Editing a minibinder against a molybdate transport regulator

Target, a molybdate transport system regulatory protein from Pseudomonadota (possibly one domain of it): MKTSARNQFLGRVKSLRKGAINAEVVLDIGGGDELAAVVTNDSIDQLALKPGIEAYALIKAPWVIVTTDTSLKTSARNRLCGTVVRCQEGAINGEVVIELPGGKLVVATVTNESIHDLGLAKGTHACALIKASHVILAVPS

Starting design, a 64-residue minibinder: RSYDEAVRRAQREVLALRRRYGGERNRRIFTRERDRLADRLRRAAGISEAEAFDILAEALNQSV

Structure prediction before any mutation:
Amino acid sequence: MKTSARNQFLGRVKSLRKGAINAEVVLDIGGGDELAAVVTNDSIDQLALKPGIEAYALIKAPWVIVTTDTSLKTSARNRLCGTVVRCQEGAINGEVVIELPGGKLVVATVTNESIHDLGLAKGTHACALIKASHVILAVPS
Amino acid sequence: RSYDEAVRRAQREVLALRRRYGGERNRRIFTRERDRLADRLRRAAGISEAEAFDILAEALNQSV
Repeated sequence: MKTSARNQFLGRVKSLRKGAINAEVVLDIGGGDELAAVVTNDSIDQLALKPGIEAYALIKAPWVIVTTDTSLKTSARNRLCGTVVRCQEGAINGEVVIELPGGKLVVATVTNESIHDLGLAKGTHACALIKASHVILAVPS
Repeated sequence: RSYDEAVRRAQREVLALRRRYGGERNRRIFTRERDRLADRLRRAAGISEAEAFDILAEALNQSV
């Protein structure tokens, strides 16, 4: 699948929990990692999402928040921690890539200042924080 | 033709590396071999280091 999203993870639907108009979908993306998405109930029907089917999670790199603070607790449903394997400054914004224990790679676009302030470099332990409503689900054709 | 072949080969190889060097114990070896593969892809396909890394990252992320 090709999109402009820098993060495209293939996973398998582990669970669905419907609310009144929105649902939480949990994807197993392998290696012990999961992603939670909040989508409309209509999306569940249109995509025929149910436990066991494959789906992609799409996440734009600027919507990934990076922290090195292991004590931080947030309302973000997704906290994916690993090792920085790529850290490249750009003109104003840079790119940080975190390798998860299962080998998946999370790409974040952050300011150059954040790279310096957080001490991000290859080998740094860091966590990606991703809001569940920022995860877009797609199904393979 | 050589671009498409180089990309498909690298995608297969990175998944084979993940199968061979799976798990936390082998993470450092996997990372090293993936980086070496990215460099080979960069040269074979005539693309930037960033593009080669992205191709491998997509293959890894879009498979379980």

The site lies mostly on the target's strands, where nonpolar side chains such as F9 and L105 sit among charged ones such as R6, R86, E99 and K104. The binder meets it chiefly with helices 2 and 3. All structures and outcomes here come from a structure prediction model rather than measurement, and real binding may differ. Each variant is made from, and compared with, the best design so far, called the parent.

1. Q: Does the R34H variant hold on to the target more tightly? A: Seemingly not; its predicted grip loosens. Binder R34, on helix 2, forms a salt bridge with target E99, and with histidine there the model cannot settle on a bound arrangement. Shorter and mostly uncharged, histidine is probably a poor partner for that glutamate. R34 stays.

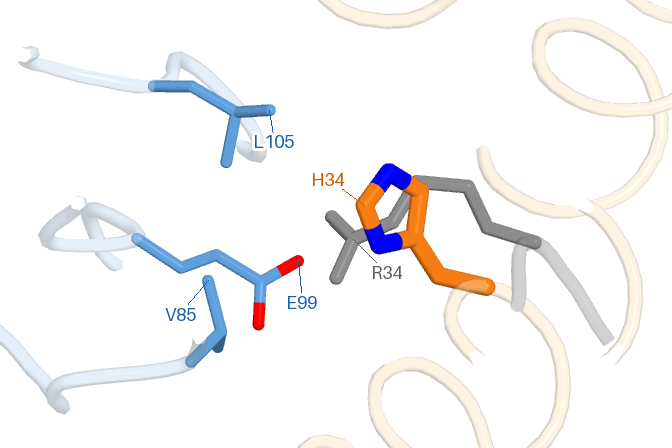
R34H beside target V85, E99 and L105, with the old side chain gray, the new one orange and target residues blue. Only one of the repeated predictions is pictured each time, with dashes for its possible hydrogen bonds; the text counts only contacts that most of the models share.

2. Q: If we make E51Q, do we lose affinity? A: No, predicted affinity is kept. Neither side chain at this helix 3 position makes lasting contact with the target, which may be why the charge matters little. Nearby, binder L60 gains contact with target L105, while binder F53 leaves target V97 and L105. The parent stays, as it does after any tie.

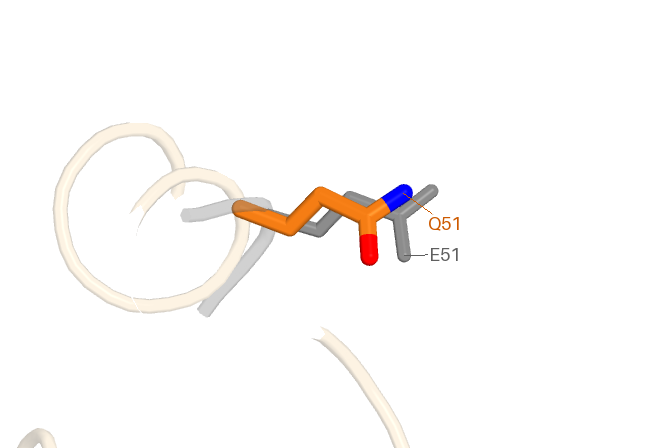
E51Q, with no target residue near enough to be drawn.

3. Q: Does the D35Q variant bind the target less well than the parent? A: No, it is predicted to bind about as well. Binder D35, on helix 2, forms a salt bridge with target K122, which the neutral glutamine only grazes. Binder F53 also loses contact with target L105. The bridge appears dispensable, but the edit is not kept.

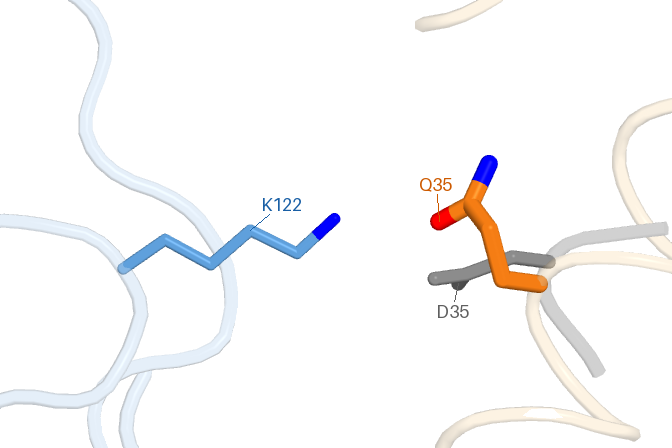
D35Q beside target K122.

4. Q: Could F53Y weaken the interaction with the target? A: Unlikely; it is expected to strengthen it. Binder F53, on helix 3, rests against target R86, V97 and L105, whereas tyrosine keeps only R86. Binder E49 now meets target R86 and binder L60 meets target L105, while binder R27 and N61 lose their packing against target E99 and L105, respectively. A ring with a polar hydroxyl may suit the arginine's surroundings, though the wider shifts could also contribute. F53Y is carried forward.

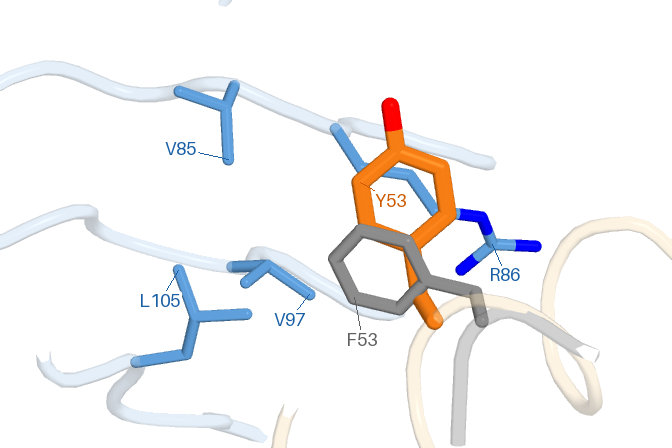
F53Y beside target V85, R86, V97 and L105.

5. Q: Is binding gained or reduced with R27K? A: Neither; predicted binding is about the same. In this parent, binder R27 on helix 2 hydrogen-bonds to target T83 and the backbone of target E99. Lysine only brushes those residues and target P101, so a long, positive side chain may be enough without the specific bonds. The parent keeps R27.

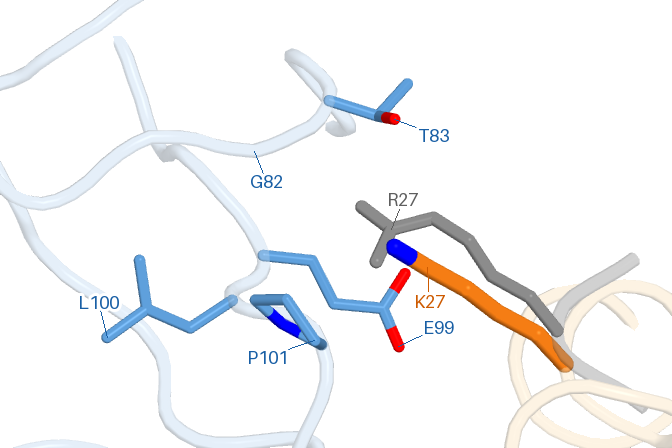
R27K near target T83, E99 and P101.

6. Q: Does the L60I variant hold on to the target more tightly? A: Seemingly not; its modelled grip loosens greatly. Binder L60, late in helix 3, lies against target L105 while its backbone hydrogen-bonds to target K104. The isoleucine variant cannot be placed reliably. Isoleucine is just as nonpolar but branches next to the backbone, which suggests that shape matters here. L60 stays.

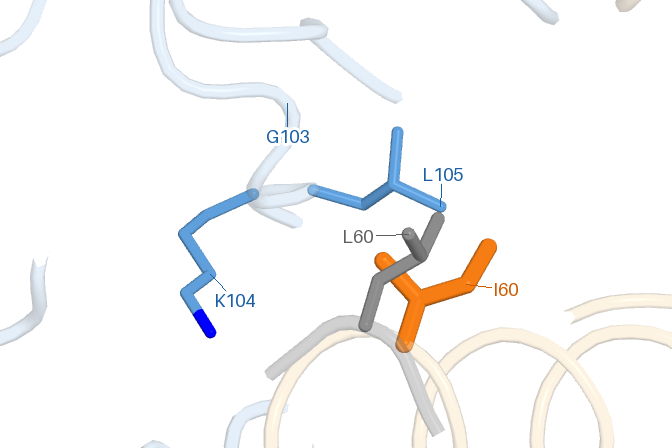
L60I beside target G103, K104 and L105.

7. Q: If we make R27T, do we lose affinity? A: Yes, predicted affinity falls. Threonine gives up the arginine's hydrogen bonds to target T83 and E99, and scarcely reaches target E99 and P101. Lysine loses those bonds without penalty, so the likelier cause is the loss of length, positive charge or both. The edit is dropped.

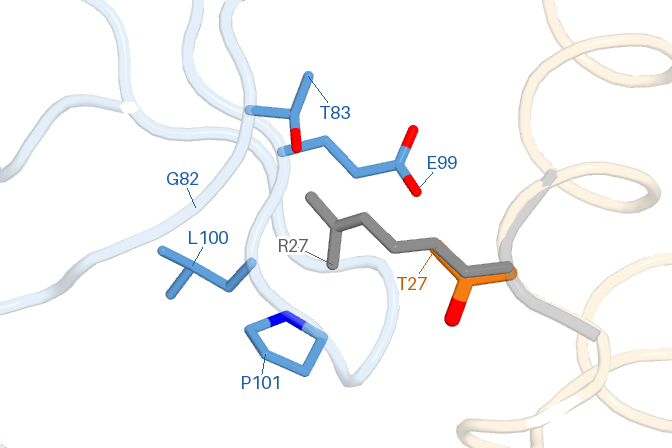
R27T near target T83, E99 and P101.

8. Q: Does the E24W variant bind the target less well than the parent? A: No, about as well in the prediction. Binder E24 sits in a loop and skims target P101, while tryptophan finds no stable contact for its large ring. A salt bridge between binder E58 and target K2 also disappears, at no evident cost. The parent is unchanged.

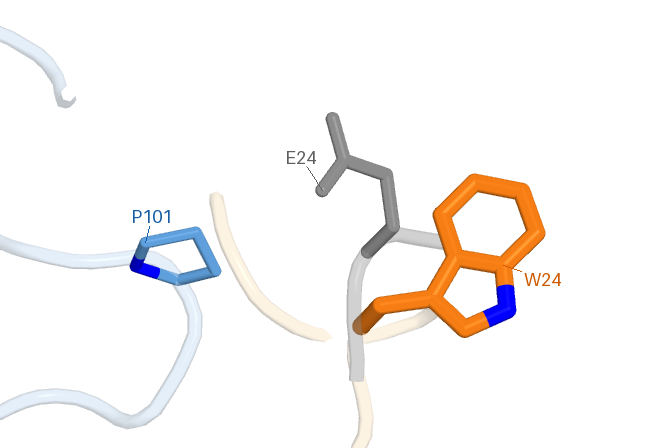
E24W near target P101.

9. Q: Could Q62T weaken the interaction with the target? A: Unlikely; the computed interaction strengthens. Binder Q62, at the end of helix 3, leans on target Q8 and Y56 and hydrogen-bonds to the backbone of target M1. Threonine keeps the packing but loses that bond, and the backbone of binder S63 loses its bond to target K104. A compact side chain may be easier to hold in place, but the contacts alone do not explain the gain. Q62T is carried forward.

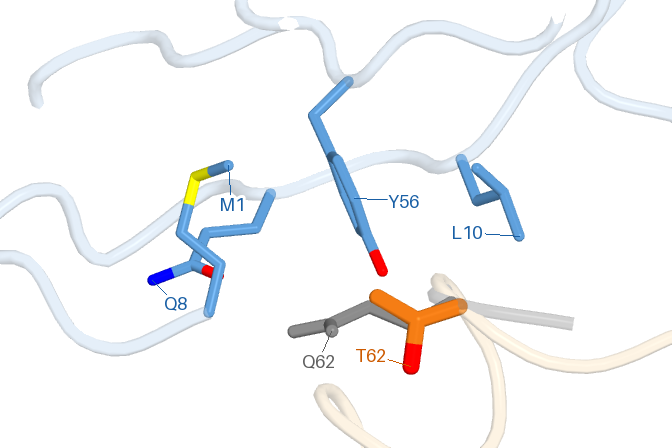
Q62T beside target M1, Q8, L10 and Y56.

10. Q: Is binding gained or reduced with E58L? A: Gained, the model predicts. Binder E58, on helix 3, makes only faint contact with target M1, whereas leucine settles against target Q8. Leucine suits a helix and can cover the carbon portion of a glutamine side chain, so it plausibly turns a little-used position into a packing surface. E58L joins the parent.

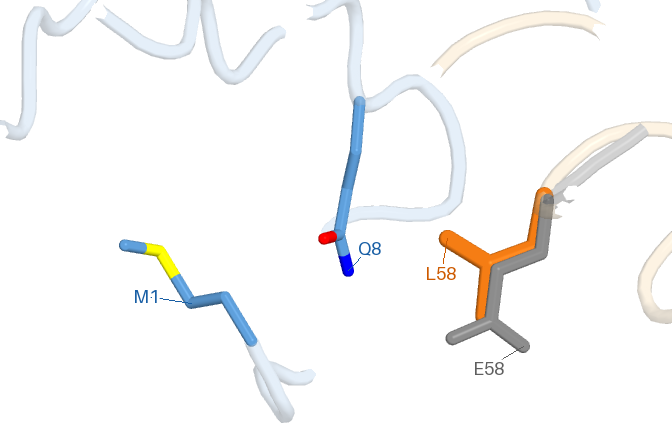
E58L beside target M1 and Q8.

11. Q: Does the N61L variant hold on to the target more tightly? A: Seemingly not; its predicted grip is far looser. Binder N61, on helix 3, sits against target F9, shares a backbone-to-backbone hydrogen bond with target L10, and bonds through its side chain to the backbone of target L105. With leucine, no dependable binding arrangement emerges. Although similar in size, it lacks the amide that probably anchors this part of the helix. N61 stays.

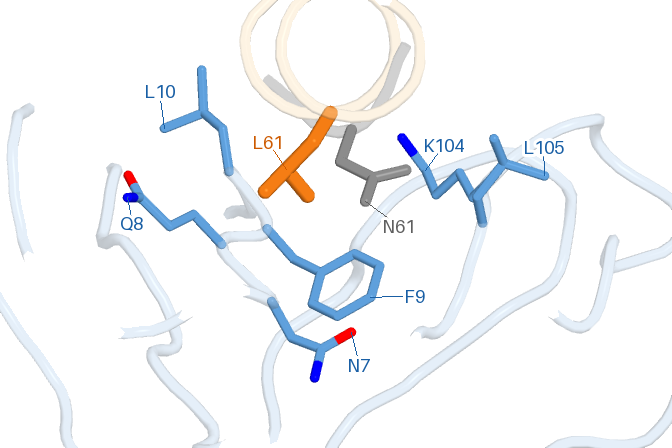
N61L laid onto the parent's pose, near target F9, L10, K104 and L105.

12. Q: If we make L58N, do we lose affinity? A: Yes, predicted affinity falls sharply. Asparagine hardly meets target Q8, where the leucine packs, and a restored bond from the backbone of binder S63 to target K104 does not compensate. Both polar residues seen at position 58 fare worse than leucine, suggesting that nonpolar packing is what helps. L58 stays.

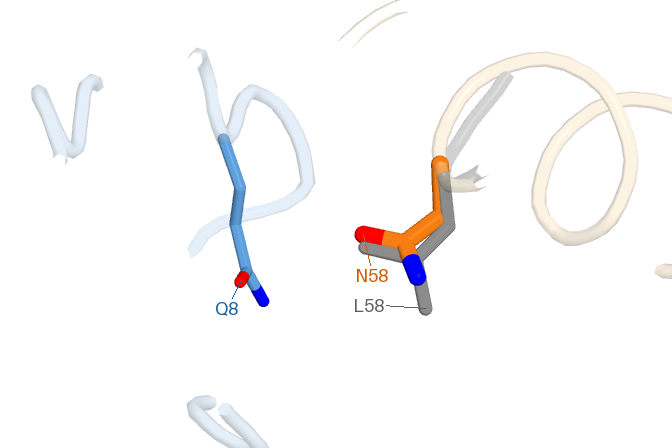
L58N beside target Q8.

13. Q: Does the D54L variant bind the target less well than the parent? A: Yes, it is predicted to bind less well. Binder D54, on helix 3, forms a salt bridge with target R6. Leucine lies against target R6 and V107 instead, but offers the arginine no opposite charge. Charge pairing seems worth more here than added packing, and D54 stays.

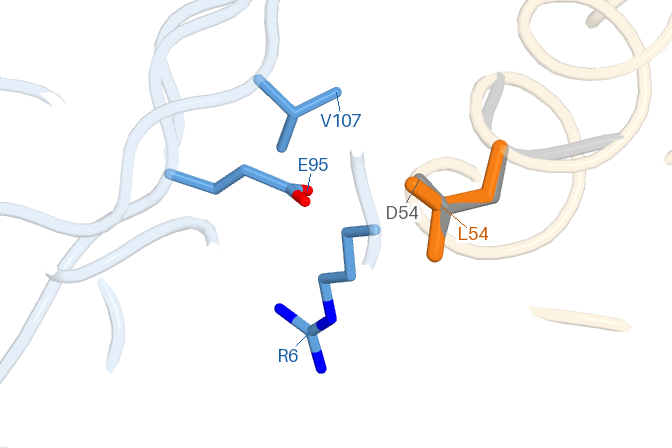
D54L beside target R6, E95 and V107.

14. Q: Could Y53I weaken the interaction with the target? A: Yes, it is expected to. Binder Y53 rests on target R86, while isoleucine only grazes target R86, V97 and L105. New contact between binder R34 and target L105 does not make up the difference. A flat aromatic ring probably offers the arginine a better surface than a short, branched chain does. Y53 stays.

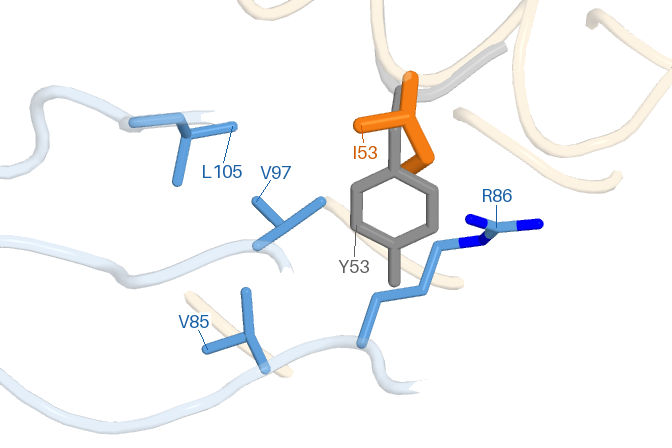
Y53I beside target V85, R86, V97 and L105.

15. Q: Is binding gained or reduced with R34M and L60W together? A: Greatly reduced, by prediction. Methionine removes the charge that binder R34 pairs with target E99, and tryptophan puts a bulky ring where binder L60 meets target K104 and L105. The model is left unsure how the variant sits. Other edits at each position also fare worse, so either or both could be responsible. Neither is kept.

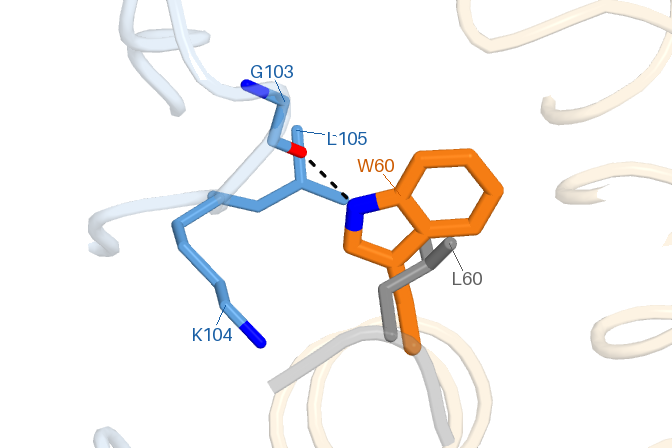
L60W beside target G103, K104 and L105.

16. Q: Does the L60H variant hold on to the target more tightly? A: Seemingly not; its computed grip loosens greatly. Histidine brings a polar ring to the spot where leucine meets target K104 and L105, and the binding arrangement becomes uncertain. Taken with L60I, this suggests that the position needs leucine's particular nonpolar shape. L60 stays.

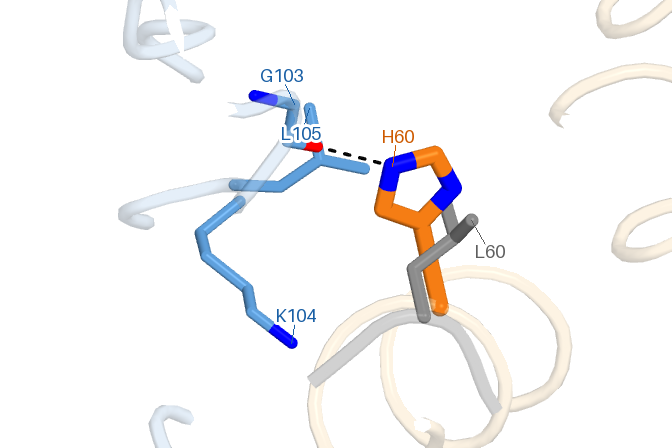
L60H beside target G103, K104 and L105.

17. Q: If we make S63N and V64N, do we lose affinity? A: No, we gain predicted affinity. In the binder's tail, position 63 only brushes target K104 before and after. Binder V64 has no lasting contact, but N64 hydrogen-bonds to target K104 and the backbone of target L10. An amide can both donate and accept hydrogen bonds, which may suit this spot, though neither edit is tested alone. Both are carried forward.

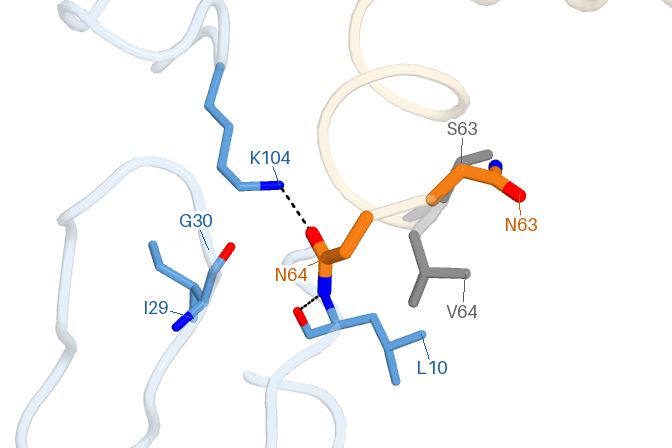
S63N and V64N near target L10, I29, G30 and K104.

18. Q: Does the variant with T31Y and N64D bind the target less well than the parent? A: Yes, far less well in the model. On helix 2, tyrosine keeps the threonine's hydrogen bond to target E99 and adds packing against target V85 and E99. In the tail, aspartate trades the asparagine's hydrogen bonds for a salt bridge with target K104. Meanwhile, binder R34 loses its bridge to target E99, and binder T62 leaves target Y56. Crowding by the ring or loss of the tail's amide could be to blame; the two cannot be separated. Neither edit is kept.

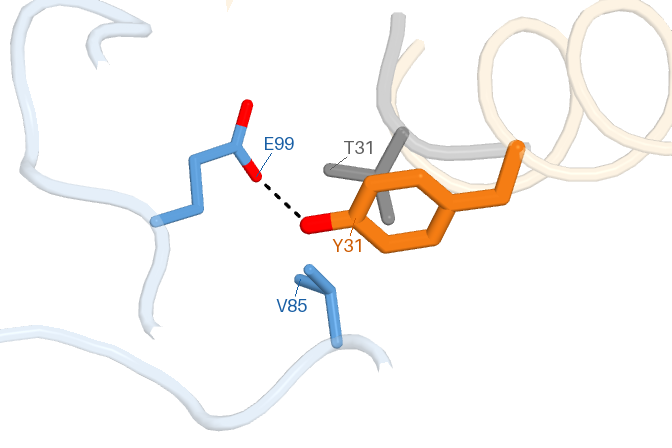
T31Y beside target V85 and E99.

19. Q: Could E49S weaken the interaction with the target? A: Unlikely; it is expected to stay similar. Binder E49, on helix 3, lies along target R86 and forms a salt bridge with it. Serine hydrogen-bonds to the same arginine, so a small polar partner seems sufficient. The parent keeps E49.

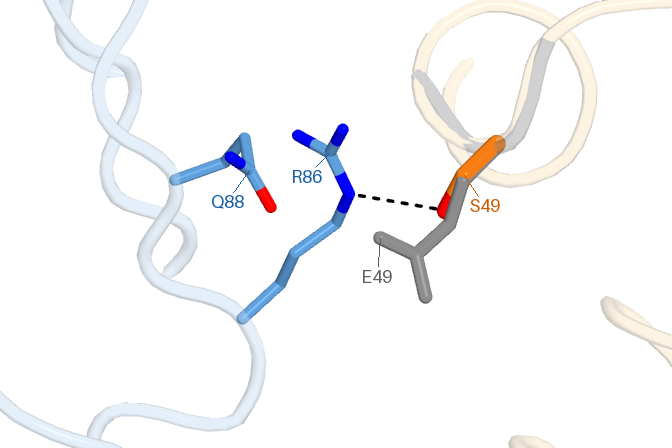
E49S beside target R86 and Q88.

The best design is variant 17, which carries F53Y, E58L, Q62T, S63N and V64N. It is predicted to bind far better than the starting design, and its interface is modelled with confidence.

Final design: RSYDEAVRRAQREVLALRRRYGGERNRRIFTRERDRLADRLRRAAGISEAEAYDILALALNTNN

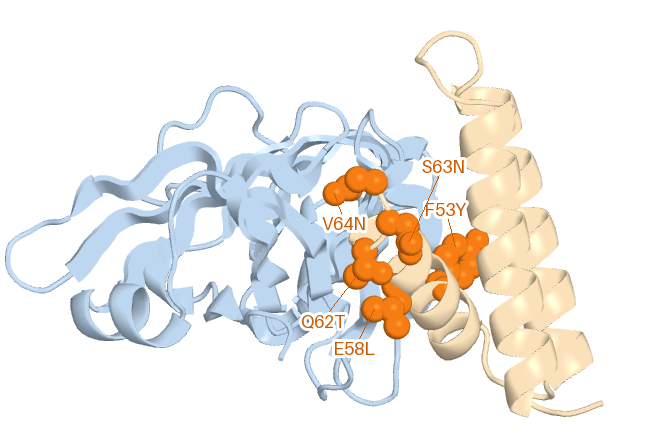
The final complex, with the target pale blue, the binder pale orange and side chains that differ from the start as orange spheres.

The predictions favor a binder whose helix 3 combines close packing with well-placed polar groups. They prefer tyrosine at 53 against target R86, aspartate at 54 opposite target R6, leucine at 58 on target Q8, and threonine at 62 against target Q8 and Y56. Leucine at 60 and asparagine at 61 look especially important, meeting the side chain and backbone of target L105, respectively. On helix 2, they favor arginine at 34 paired with target E99, and a long, positive side chain at 27. In the tail they favor asparagines at 63 and 64 as a pair, the latter bonding to target L10 and K104.

The predictions argue against reshaping binder L60, removing the amide at 61, putting a polar residue at 58, or giving up the ring at 53 or the charges at 27, 34 and 54. They also disfavor T31Y combined with N64D. Binder positions 24, 35, 49 and 51 tolerate the edits tried. Added contact alone is a poor guide here, since new packing can accompany weaker predicted binding when a salt bridge to target R6 or E99 is lost.